# A minibinder against a viral glutaredoxin

Target, a viral glutaredoxin: MIKLFKTENCPACKALLQELTKRNIPYEVVSDLTFAAEHGIRSAPAILTKEGTVLRTSQEIMKFLKAA

Starting binder, 79 residues: SSVDEIFEMVMNIIGDMKSLSEEEKREVARRLRRAYRRVVENGNESYLYDEMRKIAAESAGTNRQLADLLEFAVALGED

Predicted starting complex, target first:
């Protein structure tokens, strides 16, 4: 299951969550800053794929959404 | 996502944004509704996405959350 790194008050996170739900892509929300640091995640939103790849940019995330 | 879906999503999220005053929410909403009306009248989705890019650029130094939302929305809509 992919993990979505999300912070509070994150409009782009809300948009991404809505899109994942619309596309029936299962996800787990993670807000833990230690998790973020361990994966080199500096901002929200970010996706950690099942394969361990971190997707940060809109381009990377859109590519994932189209392939999922 | 269709331009209609993108517009509705953005309007709903902006309405709940804590980083915008009510006046700022109304101004952004007015600009986006005007752009969306042009889409409906002319059949050109770029009217909305161009306006979203303009607002994102204007907001990049003062409201990063708004800029990030609008950049993502454009990416969804143009992809």
């Amino acid at each position: 299951m992919i993990k979505l790194f999300k912070t509070e008050n994150c409009p782009a996170c809300k948009a991404l969550l809505q899109e994942l739900t619309k596309r029936n892509i299962p996800y787990e929300v993670v807000s833990d800053l230690t998790f973020a640091a361990e994966h080199g995640i500096r901002s929200a939103p970010a996706i950690l794929t099942k394969e361990g790849t971190v997707l940060r940019t809109s381009q990377e995330i859109m590519k994932f959404l189209k392939a999922a | 996502s269709s331009v209609d879906e993108i517009f509705e999503m953005v309007m709903n999220i902006i309405g709940d944004m804590k980083s915008l005053s009510e006046e700022e929410k109304r101004e952004v909403a007015r600009r986006l509704r005007r752009a969306y009306r042009r889409v409906v009248e002319n059949g050109n989705e770029s009217y909305l996405y161009d306006e979203m890019r303009k607002i994102a650029a204007e907001s990049a130094g003062t409201n990063r959350q708004l800029a990030d939302l609008l950049e993502f929305a454009v990416a969804l809509g143009e992809d």

The site is mostly helical. It runs from the target's Asn9 and Pro11 through Ala15 and Leu16 to Glu19 and Lys22, with a second stretch from Ser58 to Lys66. The binder meets it with helices 1 and 4, the loop after helix 1, and both chain ends.

All structures and outcomes here are model predictions, untested by experiment. Each trial changes one binder residue in the parent, the best design so far.

## Helices 3 and 4 and the C-terminus

Trial 1. Glu45→Ser is likely a wash. Neither side chain at this helix 3 position makes lasting contact with the target, which may be why removing the charge matters little. The parent keeps Glu45.

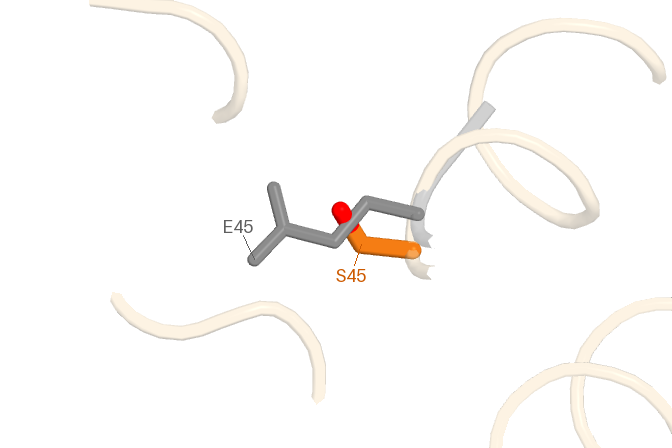
Glu45→Ser, with no target residue near enough to draw; close-ups show the old side chain in gray, the new in orange and target residues in blue. Dashes in these pictures mark polar contacts in a single prediction; a bond that most other predictions lack is treated as absent in the text.

Trial 2. Ala75→Tyr is a predicted loss for binding. On helix 4, alanine only grazes the target's Ser58 and Met62, while tyrosine rests against both. More contact does not help, perhaps because the ring is too bulky for the gap. Ala75 stays.

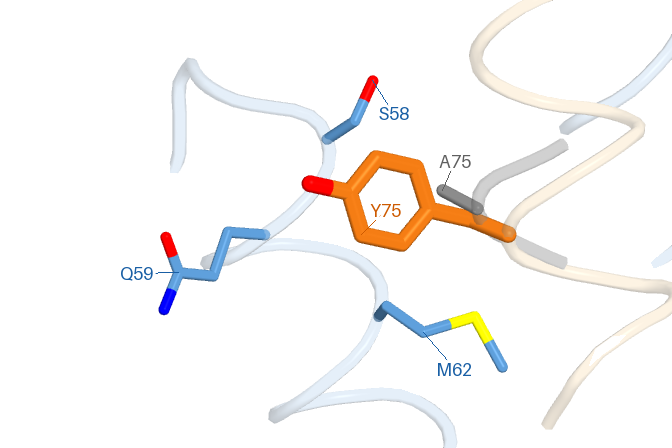
Ala75→Tyr beside the target's Ser58, Gln59 and Met62.

Trial 3. According to the structural model, Phe72→Tyr sharply decreases binding. Phenylalanine on helix 4 lies against the target's nonpolar Ala15 and Leu16. Tyrosine instead meets the target's Ala12, Pro45, Ser58 and Ile61, and the binder's Asp79 loses its hold on target Met62. The added hydroxyl may be hard to accommodate in the original position. Phe72 stays.

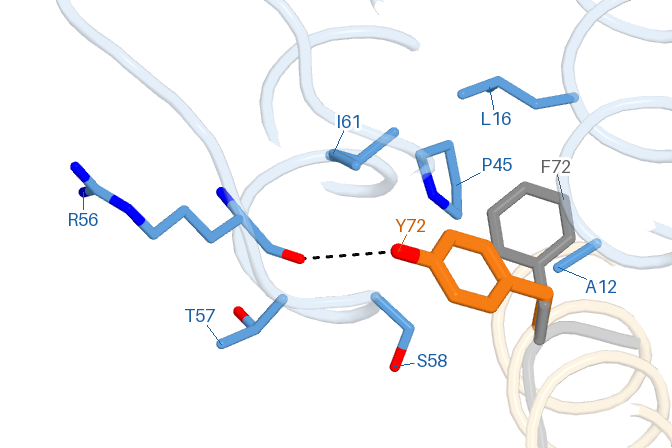
Phe72→Tyr among the target's Ala12, Leu16, Pro45, Ser58 and Ile61.

Trial 4. For Asp79→Ser, the affinity prediction is an improvement over the parent. The C-terminal aspartate leans on the target's Met62 and Lys66 and forms a salt bridge with the lysine. Serine only brushes them, but the binder's Phe72 now reaches Met62. Closer nonpolar packing may outweigh an exposed ion pair. The Ser79 design becomes the parent.

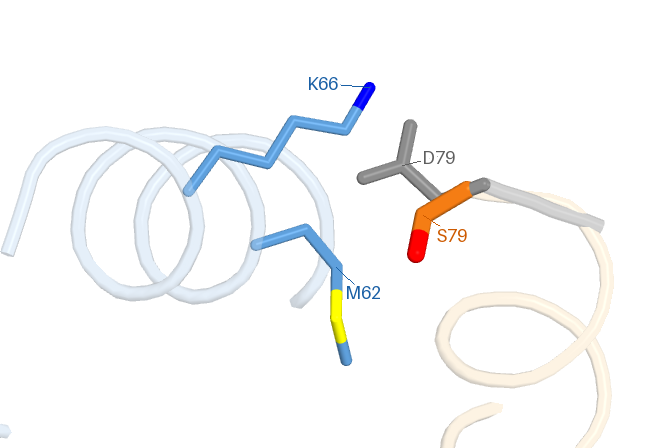
Asp79→Ser beside the target's Met62 and Lys66.

## Around target Pro11, and the binder's N-terminus

Trial 5. Leu69→Tyr is likely a major setback. Leucine on helix 4 covers the target's Pro11, a good match of nonpolar surfaces. With tyrosine the model finds no reliable binding arrangement, so there are no new contacts to interpret. Leu69 stays.

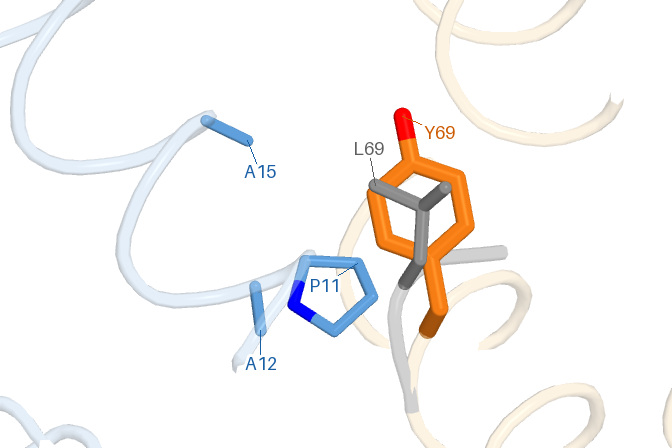
Leu69→Tyr near the target's Pro11, Ala12 and Ala15.

Trial 6. Ser1→Gly is predicted to be binding-neutral. The N-terminal serine hydrogen-bonds to the target's Glu19 and Lys22, whereas glycine just skims Lys22. Those bonds seem to add little, as is common where water competes for polar groups. The parent keeps Ser1.

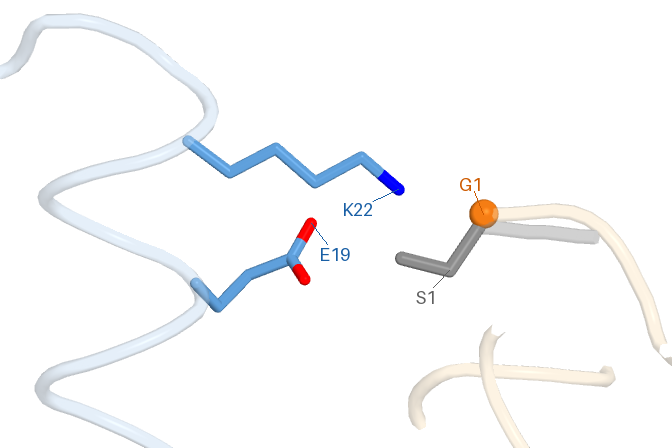
Ser1→Gly beside the target's Glu19 and Lys22.

Trial 7. In the model, Leu69→Arg greatly decreases binding. As with tyrosine, the placement of the binder becomes uncertain. Both replacements are larger and more polar than leucine, which suggests that the space next to the target's Pro11 suits a compact hydrocarbon side chain. The change is dropped.

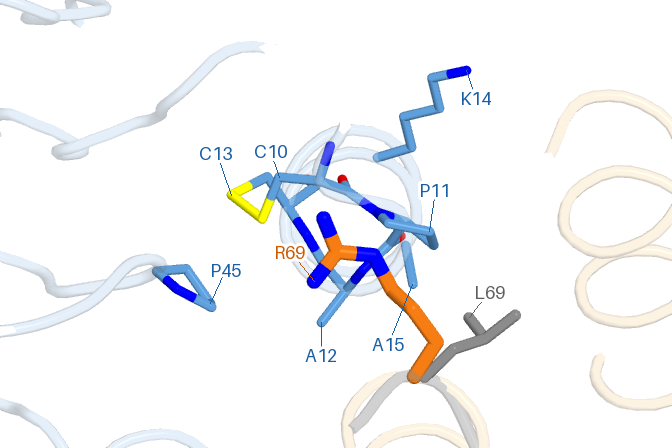
Leu69→Arg laid onto the parent's pose, near the target's Cys10, Pro11, Ala12 and Ala15.

Trial 8. For Met17→Ser, predicted affinity declines from the parent. Methionine reaches from the loop after helix 1 to the target's Pro11. Serine makes no lasting contact, and the binder's Phe72 also loses target Met62. A short polar side chain probably leaves the proline less well covered. Met17 stays.

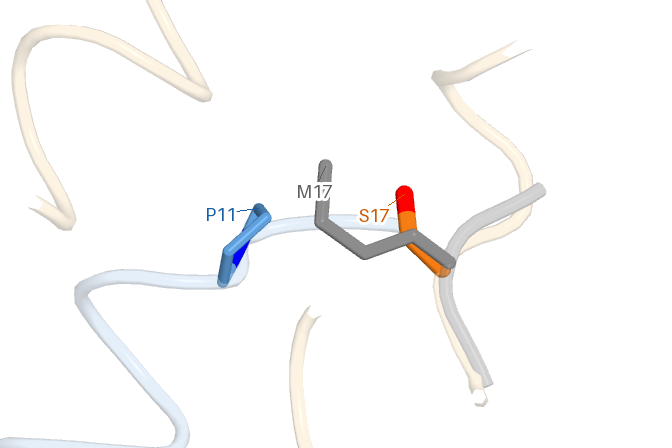
Met17→Ser near the target's Pro11.

Trial 9. Ser1→His is likely a large setback. Histidine keeps a hydrogen bond to the target's Glu19, loses the one to Lys22, and presses against both residues. The binder's Phe72 parts from target Met62. Since glycine also gives up the Lys22 bond and is tolerated, bulk that shifts the binder is the more plausible cause. Ser1 stays.

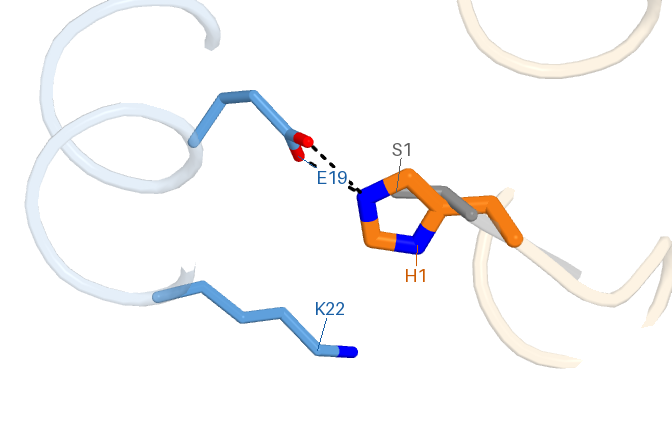
Ser1→His beside the target's Glu19 and Lys22.

Trial 10. Gln65→Met is expected to be neutral for binding. Glutamine on helix 4 hydrogen-bonds to the backbone of the target's Asn9 and touches Pro11. Methionine lies against both without that bond, so packing of similar reach appears to serve about as well. The parent keeps Gln65.

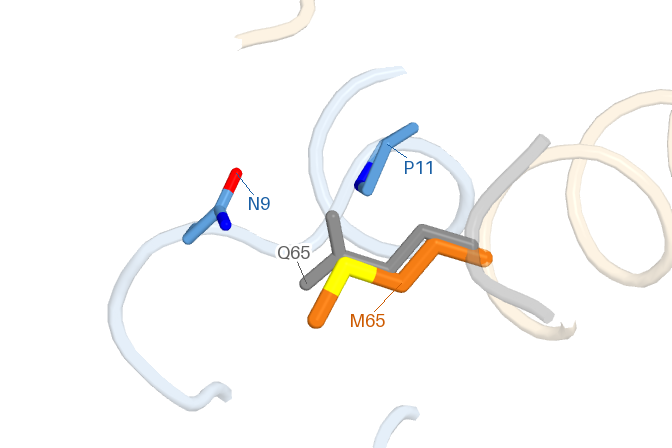
Gln65→Met beside the target's Asn9 and Pro11.

## Helices 1 and 4 around target Ala15

Trial 11. According to the model, Ile13→Met strongly decreases binding. Isoleucine on helix 1 spans the target's Pro11, Lys14 and Ala15. Methionine keeps the last two but misses Pro11, and the binder's Ala75 loses contact with target Met62. A flexible, unbranched chain seems to fill this spot poorly despite being nonpolar. Ile13 stays.

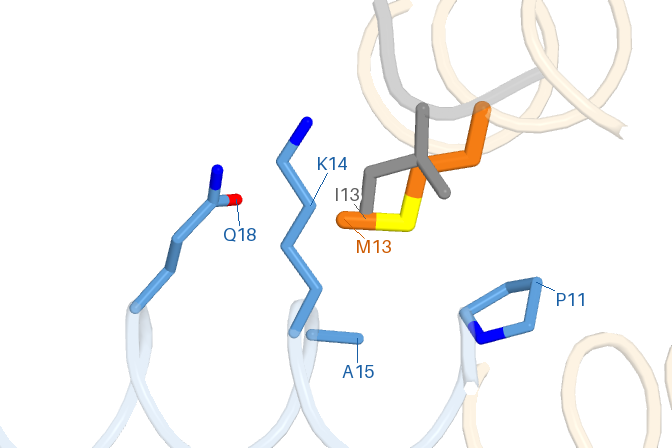
Ile13→Met among the target's Pro11, Lys14, Ala15 and Gln18.

Trial 12. For Phe72→Tyr, now in the Ser79 parent, predicted affinity falls steeply. Phenylalanine here touches the target's Ala15, Leu16 and Met62. Tyrosine retains Met62 but again trades the other two for Ala12, Pro45, Ser58 and Ile61. Keeping Met62 apparently cannot make up for that shift, and the change is dropped.

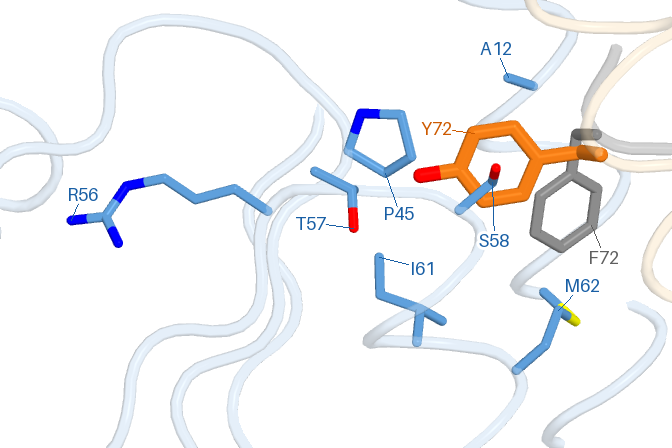
Phe72→Tyr among the target's Ala12, Pro45, Ser58, Ile61 and Met62.

Trial 13. Phe72→Ile is likely a setback. Isoleucine touches the target's Ala12 and Ser58 in place of Ala15, Leu16 and Met62. Both replacements for Phe72 lose Ala15 and Leu16, suggesting that reaching this pair matters and that nonpolar character alone is not enough. Phe72 stays.

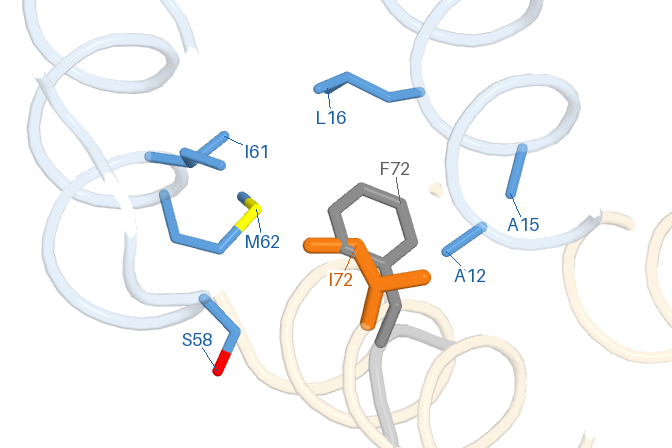
Phe72→Ile among the target's Ala12, Ala15, Leu16, Ser58 and Met62.

Trial 14. Ile13→Val is a large predicted loss for binding. Valine, one carbon shorter, keeps the target's Pro11 but loses Lys14 and Ala15, the reverse of methionine. Isoleucine seems to have the length and branching to cover all three, and it stays.

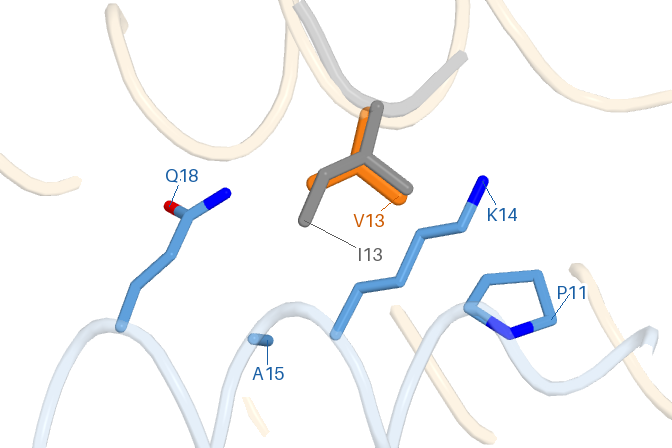
Ile13→Val among the target's Pro11, Lys14, Ala15 and Gln18.

## Helix 3, behind the interface

Trial 15. According to the structural model, Ala56→Arg increases binding. Neither residue at this binder position has steady contact with the target. Elsewhere, the binder's Glu71 gains a hydrogen bond to target Ser58, while its Gln65 loses the bond to target Asn9. The effect may be indirect, and the contacts do not establish its cause. The Arg56 design, which retains Ser79, becomes the parent.

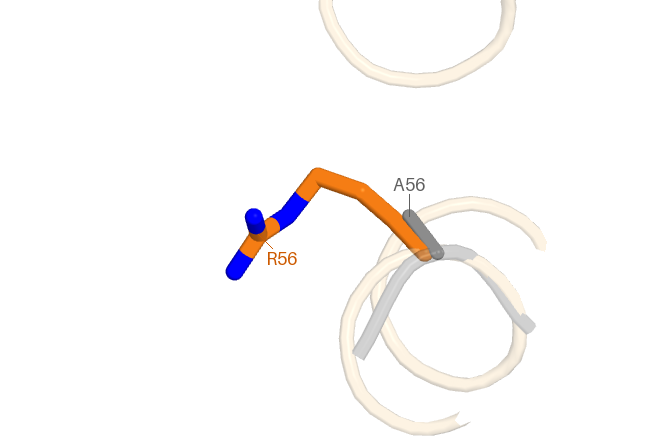
Ala56→Arg, with no target residue near enough to draw.

Trial 16. For Ser46→Gln, predicted affinity shows no real departure from the parent. Neither side chain engages the target. The binder's Gln65 regains its bond to the backbone of target Asn9, another sign that this bond counts for little. The parent keeps Ser46.

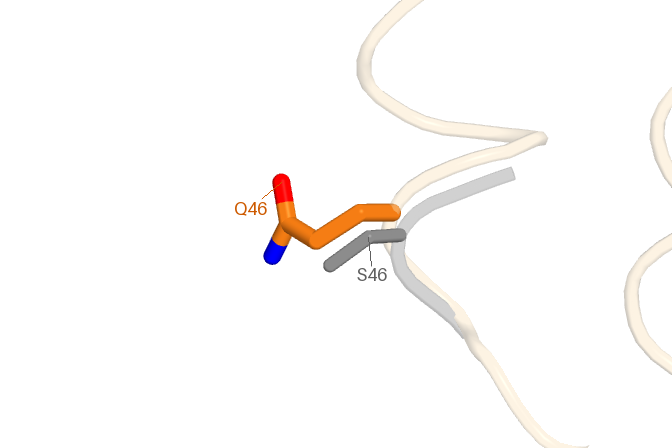
Ser46→Gln, with no target residue near enough to draw.

## What this target wants

The best design carries Asp79→Ser and Ala56→Arg. It is predicted to bind better than the starting design, and its interface is modelled with confidence.

Final binder: SSVDEIFEMVMNIIGDMKSLSEEEKREVARRLRRAYRRVVENGNESYLYDEMRKIRAESAGTNRQLADLLEFAVALGES

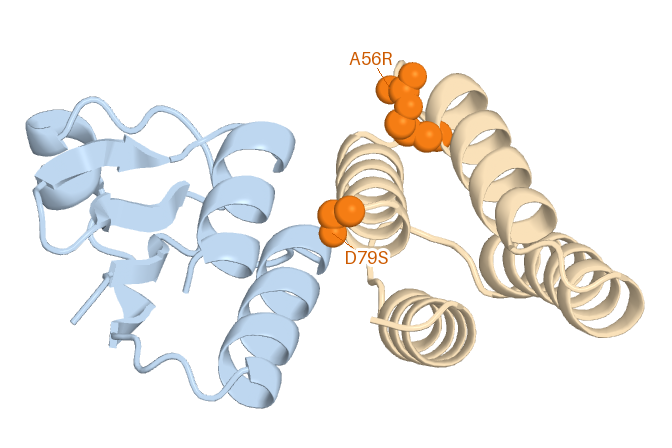
The final complex, with the target in pale blue, the binder in pale orange and the side chains that differ from the start as orange spheres.

The predictions favor closely fitted nonpolar side chains over the target's Pro11, Ala15, Leu16 and Met62. On the binder, that means isoleucine at 13 to span target Pro11, Lys14 and Ala15, leucine at 69 and methionine at 17 to cover Pro11, and phenylalanine at 72 to reach Ala15, Leu16 and Met62. The binder's Met9 and Leu76 extend this surface, and its Glu5 forms a salt bridge with target Lys22, but none of these three is varied.

Around that core, the predictions favor small residues: serine or glycine at binder position 1, alanine at 75 and serine at 79. Position 65 accepts glutamine or methionine, and arginine is favored at 56 for reasons that remain unclear. The polar contacts made by the binder's Ser1, Gln65 and original Asp79 appear dispensable.

The predictions argue against bulky rings at binder positions 1 and 75, large polar side chains at 69, and a short polar one at 17. They also disfavor even the conservative swaps tried at 13 and 72, where exact shape seems to matter as much as nonpolar character.